Side-chain swaps in a minibinder against a DinB-like domain-containing protein

Target, a DinB-like domain-containing protein from unclassified Deltaproteobacteria: MLPNIQKQYDDLKLKLEALLQRLDSLTTERLYYKAGPDKWSIVEAVEHLVIAETGLIEELSKNIPISTLDPAAKTPDKHRIVIKVMERDIEVDVPHESLEPHGRTALEDLLAQWDDIRAMLPGLLAQIAPDKIEDPVFQHPFGGPLDIADTLQFFEVHFDNHMRHIDRILAQPEK

Starting minibinder, 70 residues: QEEDDEDDEELREKIFEMMIELLEKMQEKGYPKQEIFIAYMKLIRIMGKADKDPKAAEQKLEKIRKLFLQ

Predicted complex (target, then binder):
């Protein structure tokens, strides 16, 4: 694995480990509580992350070691906006209904799925040749085709955005 | 020609900052996230054009800004 990509992977790994410790510290009632029908529970926020990262692995598997995406379609300025919107906590809708959590999967099953998904990531990253590091490997619906560094940046910033979402849920009183 | 490239890059950066400020201001004013999302999608399309014609992109951005922040 290339050093900069290794650093990004290590950061994602540490962030997940930190989230798992937070989840272990919460009661079942807290984890599943919804403040309203249009509001996510903590478990639904976790489900959303698992759905998004499943899409990540599927897309990487199609485009590593050989990309099927058009490198001329890369749009770094669109990616910058996508990143900045998340960093500033500007709330927008999810881009597709398929990214909405269903709320029917138990936390334990979500975490097992996440572990399986994350276990695939190092092997995929190790297959990226140095001379292909800028080839697009992920199609973002608004940011366009992304190389691996921009893809991992998106998923880190997206993860952090949802950690702040969980913080806001926890800041609200239960009844 | 390099001076033109620097002027265009400065203008593209100005456009980027104006876009983020528009979205932040809409959220600060309490716009529904659906309206912020519509503005966001319009801004994404404008950024795709800013590489080729940043002055035209700036004009479109000001039109969108007036539309959402009247």
């Amino acid at each position: 694995m290339l050093p900069n990509i290794q650093k990004q992977y290590d950061d994602l790994k540490l962030k997940l480990e930190a989230l798992l410790q937070r989840l272990d510290s919460l009661t079942t009632e807290r984890l599943y509580y919804k403040a309203g029908p249009d509001k996510w529970s903590i478990v639904e926020a976790v489900e959303h992350l698992v759905i998004a990262e499943t899409g990540l692995i599927e897309e990487l598997s199609k485009n590593i070691p050989i990309s099927t995406l058009d490198p001329a379609a890369k749009t770094p300025d669109k990616h910058r906006i996508v990143i900045k919107v998340m960093e500033r906590d500007i709330e927008v809708d999810v881009p597709h209904e398929s990214l909405e959590p269903h709320g029917r999967t138990a936390l334990e099953d979500l975490l097992a799925q996440w572990d399986d998904i994350r276990a695939m990531l190092p092997g995929l990253l190790a297959q990226i040749a140095p001379d292909k590091i800028e080839d697009p490997v992920f199609q973002h619906p608004f940011g366009g085709p992304l190389d691996i560094a921009d893809t991992l940046q998106f998923f880190e910033v997206h993860f952090d955005n949802h950690m702040r979402h969980i913080d806001r849920i926890l800041a609200q009183p239960e009844k | 020609q390099e001076e033109d490239d620097e002027d265009d890059e400065e203008l593209r950066e100005k456009i980027f900052e104006m876009m983020i400020e528009l979205l932040e201001k809409m959220q600060e004013k309490g716009y529904p996230k659906q309206e912020i999302f519509i503005a966001y999608m319009k801004l994404i399309r404008i950024m795709g054009k800013a590489d080729k014609d940043p002055k035209a992109a700036e004009q479109k951005l000001e039109k969108i800004r007036k539309l959402f922040l009247q």

The site on the target comprised a helical stretch from Asp77 to Arg88, the following loop from Asp89 to Asp93, and the loop residues Lys39 and Phe142. Helix 1 of the starting binder lay along target Arg80, Lys84, Arg88 and Ile90. Helix 2 faced target Asp77, Lys78, Ile81, Val85, Glu91 to Asp93, and Phe142.

All structures and effects described here came from computational prediction, and none was confirmed by experiment. Each design was built on and compared with the best one so far, called the working design.

Design 1. I44Q was predicted to weaken binding. Gln44, in binder helix 2, lay against target Lys78 and Ile81 just as isoleucine had. Binder Lys33 also gained a salt bridge to target Glu91, and binder Phe37 reached target Val94. The likely cost was a polar amide in a largely nonpolar spot. The starting sequence remained the working design.

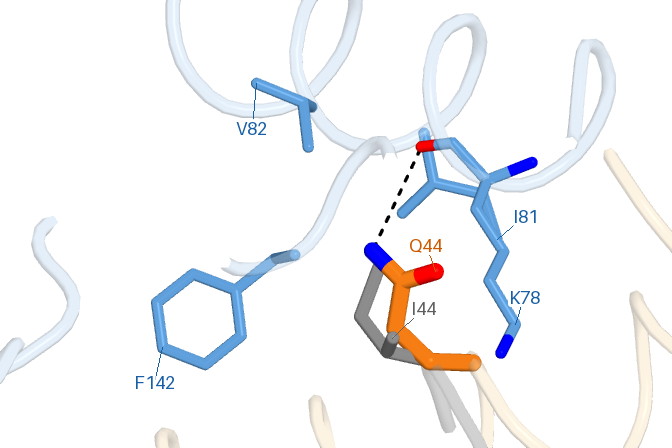
I44Q, with the old side chain in gray, the new one in orange, and target Lys78, Ile81, Val82 and Phe142 in blue. Throughout, dashed lines are the polar contacts of just the one model drawn; a bond that most other predictions lack is treated as absent in the text.

Design 2. M41K/I44M was predicted to strengthen binding. Both swaps lay in helix 2. Binder Lys41 rested on target Phe142, as methionine had, while binder Met44 kept target Lys78 and Ile81 and extended to Val82 and Phe142. A long, flexible, nonpolar side chain may have filled this space better than branched isoleucine, although neither swap was tested alone. Both were carried forward.

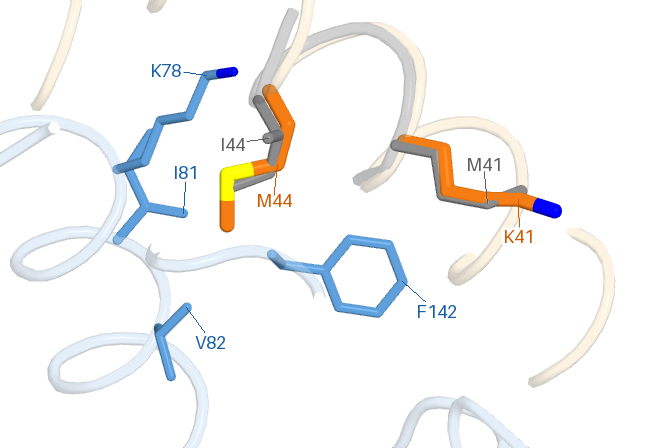
M41K/I44M shown with target Lys78, Ile81, Val82 and Phe142.

Design 3. For F16Q/K41I, the predicted effect was negative. In helix 1, binder Phe16 had covered target Arg80, Ile81 and Lys84. Glutamine kept only Ile81 of these and hydrogen-bonded to target Asp77. Binder Glu13 lost its salt bridge to target Arg80, binder Arg12 gained one to Asp77, and binder Ile41 still met target Phe142. The new polar contacts may have been a poor trade for the aromatic ring, but the swaps were not separated. Neither was kept.

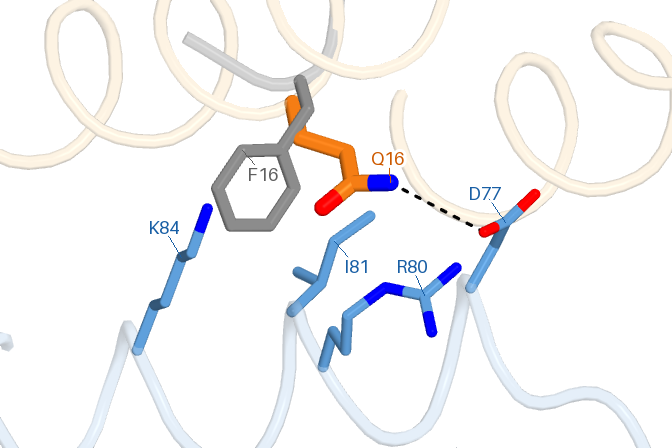
F16Q shown with target Asp77, Arg80, Ile81 and Lys84.

Design 4. K33E was predicted to destabilize the complex greatly. Lys33, in binder helix 2, had lain against target Glu91 and Asp93. Glutamate still touched Glu91 but brought a negative charge close to both carboxylates. Repulsion from this acidic loop was the most plausible cause, and lysine was retained.

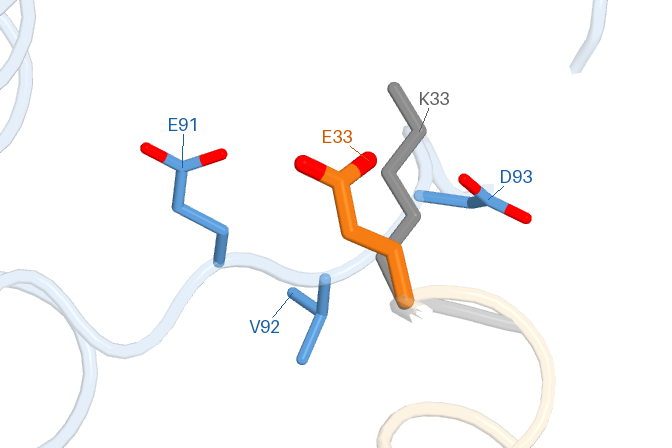
K33E shown with target Glu91, Val92 and Asp93.

Design 5. E13A/F16N/K41R/D51N was predicted to diminish binding. Binder Ala13 could not form the salt bridge to target Arg80, and binder Asn16 held target Ile81 but let go of Arg80 and Lys84. Binder Arg41 stayed on target Phe142, while binder Asn51 removed a negative charge near target Asp77. Elsewhere, binder Arg12 paired with Asp77, and binder Tyr40 lost target Val92. The losses along helix 1 may have outweighed any electrostatic relief, though no swap could be singled out. The working design was unchanged.

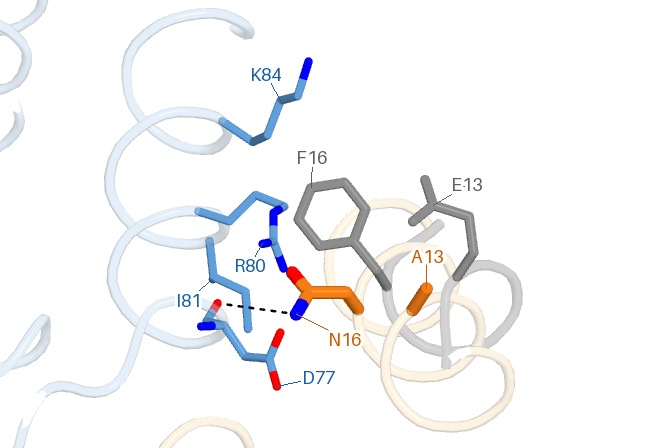
E13A/F16N shown with target Asp77, Arg80, Ile81 and Lys84.

Design 6. D4E/E24Q/Y40M/M44L was predicted to weaken binding. Binder position 4 had no lasting contact with the target in either form. Binder Gln24, in helix 1, kept target Ile90 but lost the packing and salt bridge with Arg88. In helix 2, Met40 kept target Ile81 and Phe142 but not Val85 or Val92, and Leu44 exchanged target Val82 for Asp77. Binder Met47 also drew away from target Asp77 and Ile81. Any of these losses could have contributed, and a new backbone hydrogen bond between binder Lys33 and target Asp93 apparently did not offset them. The swaps were dropped.

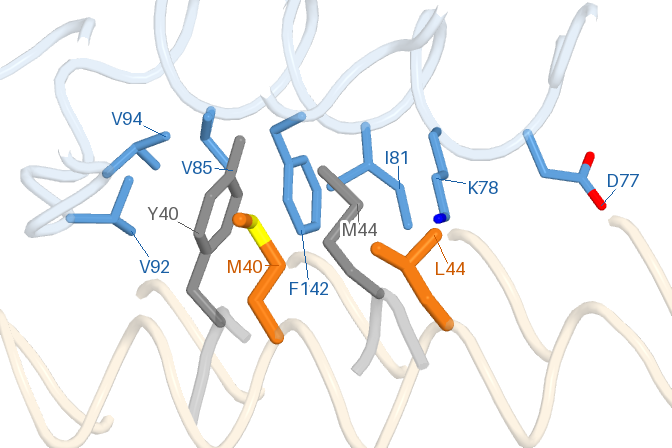
Y40M/M44L shown with target Asp77, Lys78, Ile81, Val85, Val92, Val94 and Phe142.

Design 7. The predicted effect of L23F/G48S was strongly negative. Phe23, in binder helix 1, kept leucine's contact with target Ile90 and added Val85. Position 48, in helix 2, only grazed target Lys78 as either glycine or serine. The contacts did not explain the result, although crowding by either larger side chain was possible. Leu23 and Gly48 stayed in the binder.

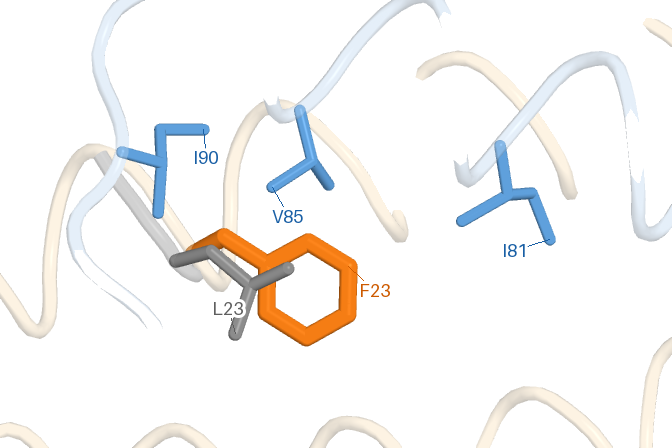
L23F shown with target Ile81, Val85 and Ile90.

Design 8. Y40D was predicted to diminish binding sharply. Tyr40, in binder helix 2, had spread across target Ile81, Val85, Val92 and Phe142. Aspartate merely brushed Ile81 and Val85, and binder Phe37 lost its contact with target Asp93. The short, charged side chain probably left this hydrophobic patch poorly covered and was itself costly to shield from water. Tyrosine was retained.

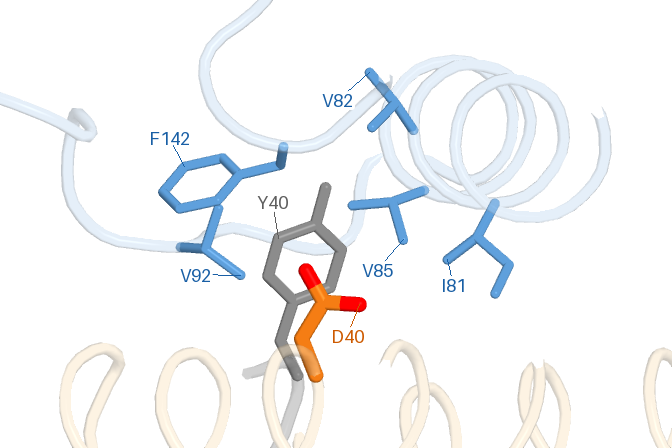
Y40D shown with target Ile81, Val82, Val85, Val92 and Phe142.

Design 9. Y40Q was predicted to destabilize the complex. Binder Gln40 made only glancing contact with target Ile81, Val85 and Val92 and missed Phe142, while binder Ile36 came to rest on Val92. The penalty was milder than with aspartate, perhaps because glutamine is longer and uncharged. Both results suggested that the patch favored a large, mostly nonpolar side chain, and Tyr40 remained in the working design.

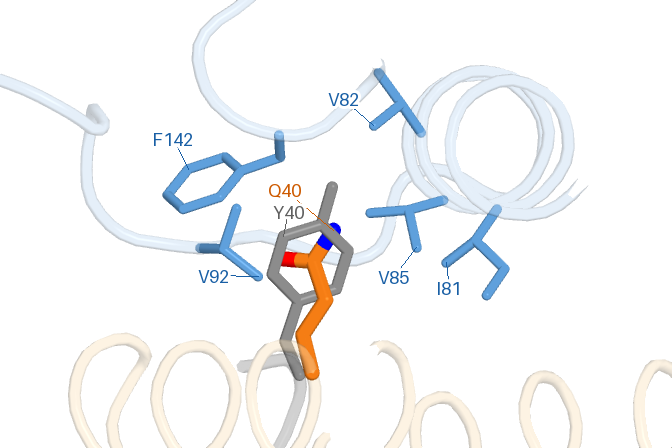
Y40Q shown with target Ile81, Val82, Val85, Val92 and Phe142.

Design 10. I20P/K41E was predicted to weaken binding. Binder Pro20 still met target Lys84 and Arg88, and binder Glu41 still met target Phe142. Other contacts shifted: binder Phe16 moved from target Lys84 toward Asp77, binder Arg12 paired with Asp77, and binder Tyr40 lost target Val92. Proline lacks the backbone NH needed for helical hydrogen bonding and may have distorted helix 1, but a cost from the charge reversal at position 41 could not be excluded. Neither swap was adopted.

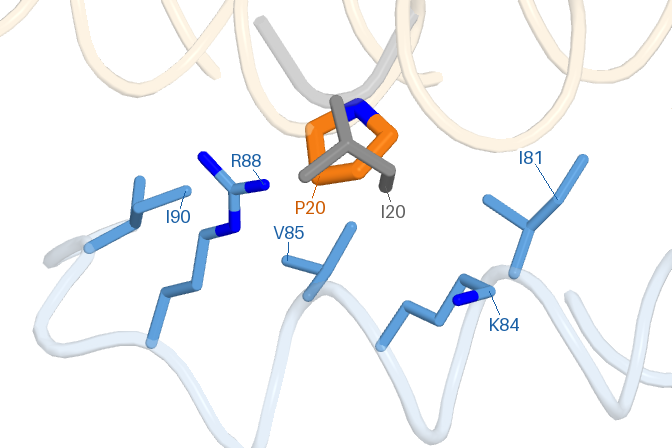
I20P shown with target Ile81, Lys84, Val85, Arg88 and Ile90.

Design 11. F68Y was predicted to boost binding. Position 68 lay in binder helix 3, where neither phenylalanine nor tyrosine held a consistent contact with the target. The contacts therefore gave no explanation, and any benefit of the added hydroxyl was presumably indirect. Tyr68 joined Lys41 and Met44 in the working design.

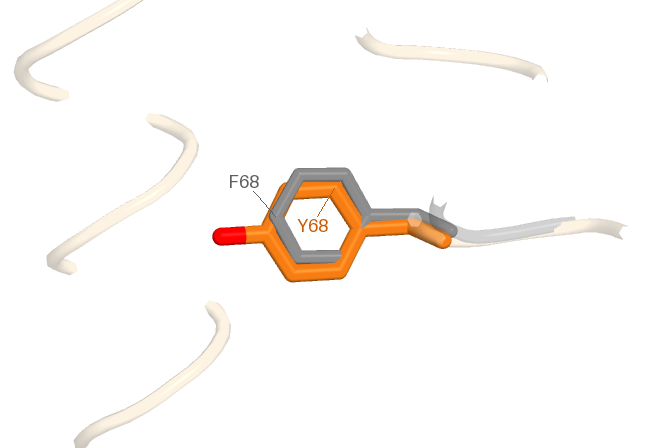
F68Y, with no target residue close enough to be drawn.

Design 12. R45D left predicted binding about the same. Although it followed Met44 in binder helix 2, position 45 did not steadily engage the target with either side chain, which probably explained why a charge reversal was tolerated. Arginine was kept.

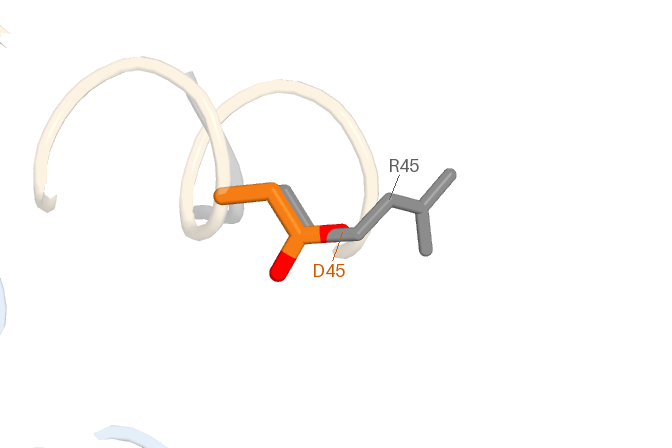
R45D, with no target residue near enough to appear.

Design 13. E13I/I20T/K33R/Q34R was predicted to weaken binding substantially. In helix 1, Ile13 gave up the salt bridge to target Arg80, and Thr20 kept target Lys84 but lost Arg88. In helix 2, Arg33 preserved the salt bridge to target Asp93 that lysine made in the working design, and it lay against Glu91 and Val92. Binder Arg34, like the glutamine it replaced, hardly reached Asp93, and binder Met44 lost target Val82. The helix 1 losses were plausible causes, though none was isolated. The whole set was discarded.

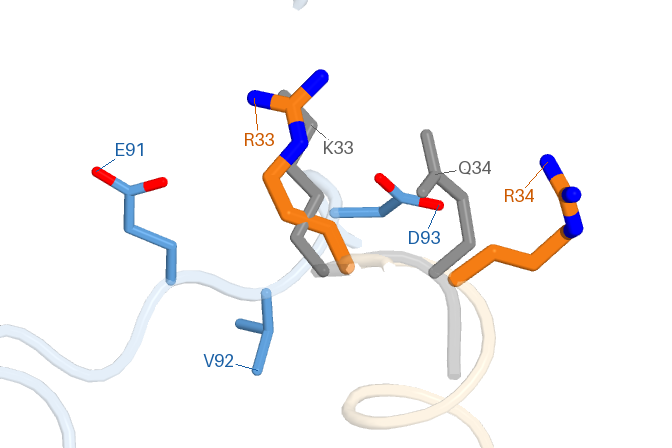
K33R/Q34R shown with target Glu91, Val92 and Asp93.

Design 14. M44Q had a large negative predicted effect. Binder Gln44 kept only target Lys78, losing Ile81, Val82 and Phe142. Farther away, binder Lys33 switched its salt bridge from target Asp93 to Glu91, binder Gln34 hydrogen-bonded to Asp93, and binder Phe37 lost that residue. Glutamine is close to methionine in size, so this result, like design 1, pointed to polarity as the problem. Met44 was retained.

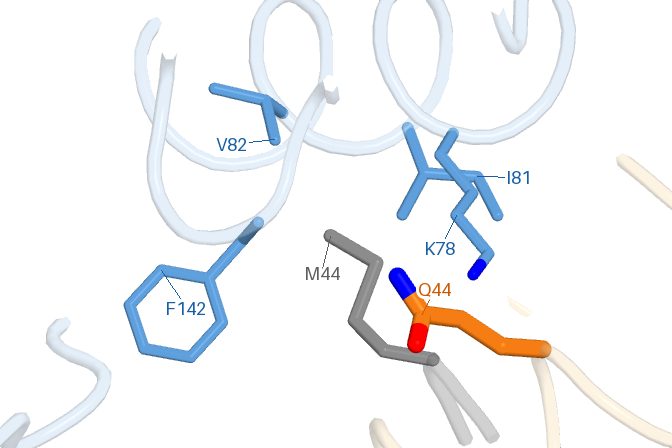
M44Q shown with target Lys78, Ile81, Val82 and Phe142.

Design 15. E9A/R12K/K33R/F37T was predicted to stabilize the complex. In helix 1, position 9 remained clear of the target, while Lys12 formed a salt bridge with target Asp77, which arginine had only skimmed in the working design. Binder Arg33 lay along target Glu91, Val92 and Asp93 and moved the salt bridge from Asp93 to Glu91, though it also approached the positive charge of target Lys39. Binder Thr37 gave up phenylalanine's packing on target Val92 and Phe142, stayed against Asp93, and hydrogen-bonded to its backbone. These polar contacts may have suited the acidic edges of the site. No swap could take the credit alone, particularly as K33R had also been part of design 13. All were carried forward.

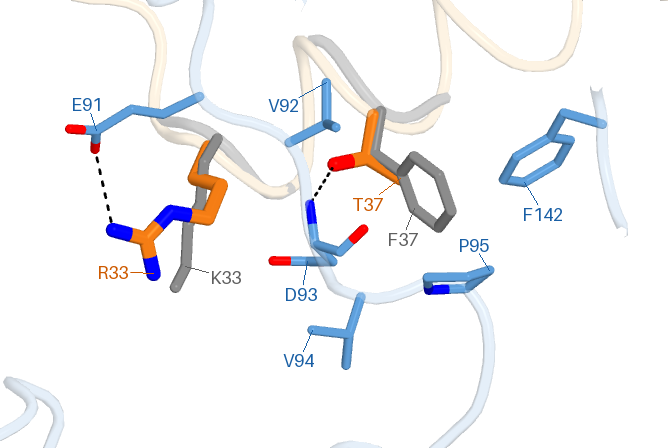
K33R/F37T shown with target Glu91, Val92, Asp93, Val94, Pro95 and Phe142.

Design 15 was the best overall, carrying E9A/R12K/K33R/F37T/M41K/I44M/F68Y. Its interface was modelled with confidence, and it was predicted to bind far more strongly than the starting binder.

Final minibinder: QEEDDEDDAELKEKIFEMMIELLEKMQEKGYPRQEITIAYKKLMRIMGKADKDPKAAEQKLEKIRKLYLQ

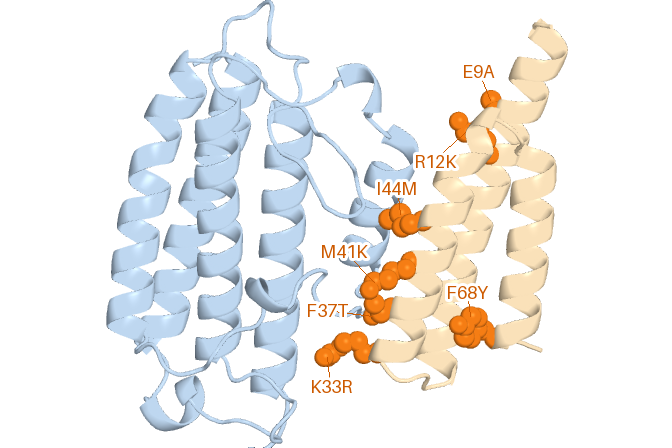
The final complex, with the target in pale blue, the binder in pale orange, and side chains that differ from the start as orange spheres.

The predictions favored a binder that covered the target's hydrophobic patch of Ile81, Val82, Val85, Val92 and Phe142, with a large aromatic side chain at binder position 40 and a long nonpolar one, such as methionine, at 44. They also favored a basic residue at 33, facing target Glu91 and Asp93. These positions had the clearest evidence, since single swaps to aspartate or glutamine at 40, glutamine at 44 and glutamate at 33 were each predicted to weaken binding.

Support for other positions came from combined swaps. The favored binder had Phe16, Ile20 and Leu23 against the nonpolar parts of the target helix and Ile90, and Glu13 and Glu24 paired with target Arg80 and Arg88. It also had Lys12 opposite target Asp77 and a small hydrogen-bonding residue at 37 beside the Asp93 backbone. Position 41 reached target Phe142 with every side chain tried, so its preference remained unclear, and binder Tyr68 was favored for reasons the contacts did not reveal. Beyond polar residues on the patch and an acid facing the acidic loop, the predictions cautioned more tentatively against removing the helix 1 salt bridges, placing small polar residues at 16 or proline at 20, and enlarging positions 23 and 48 together.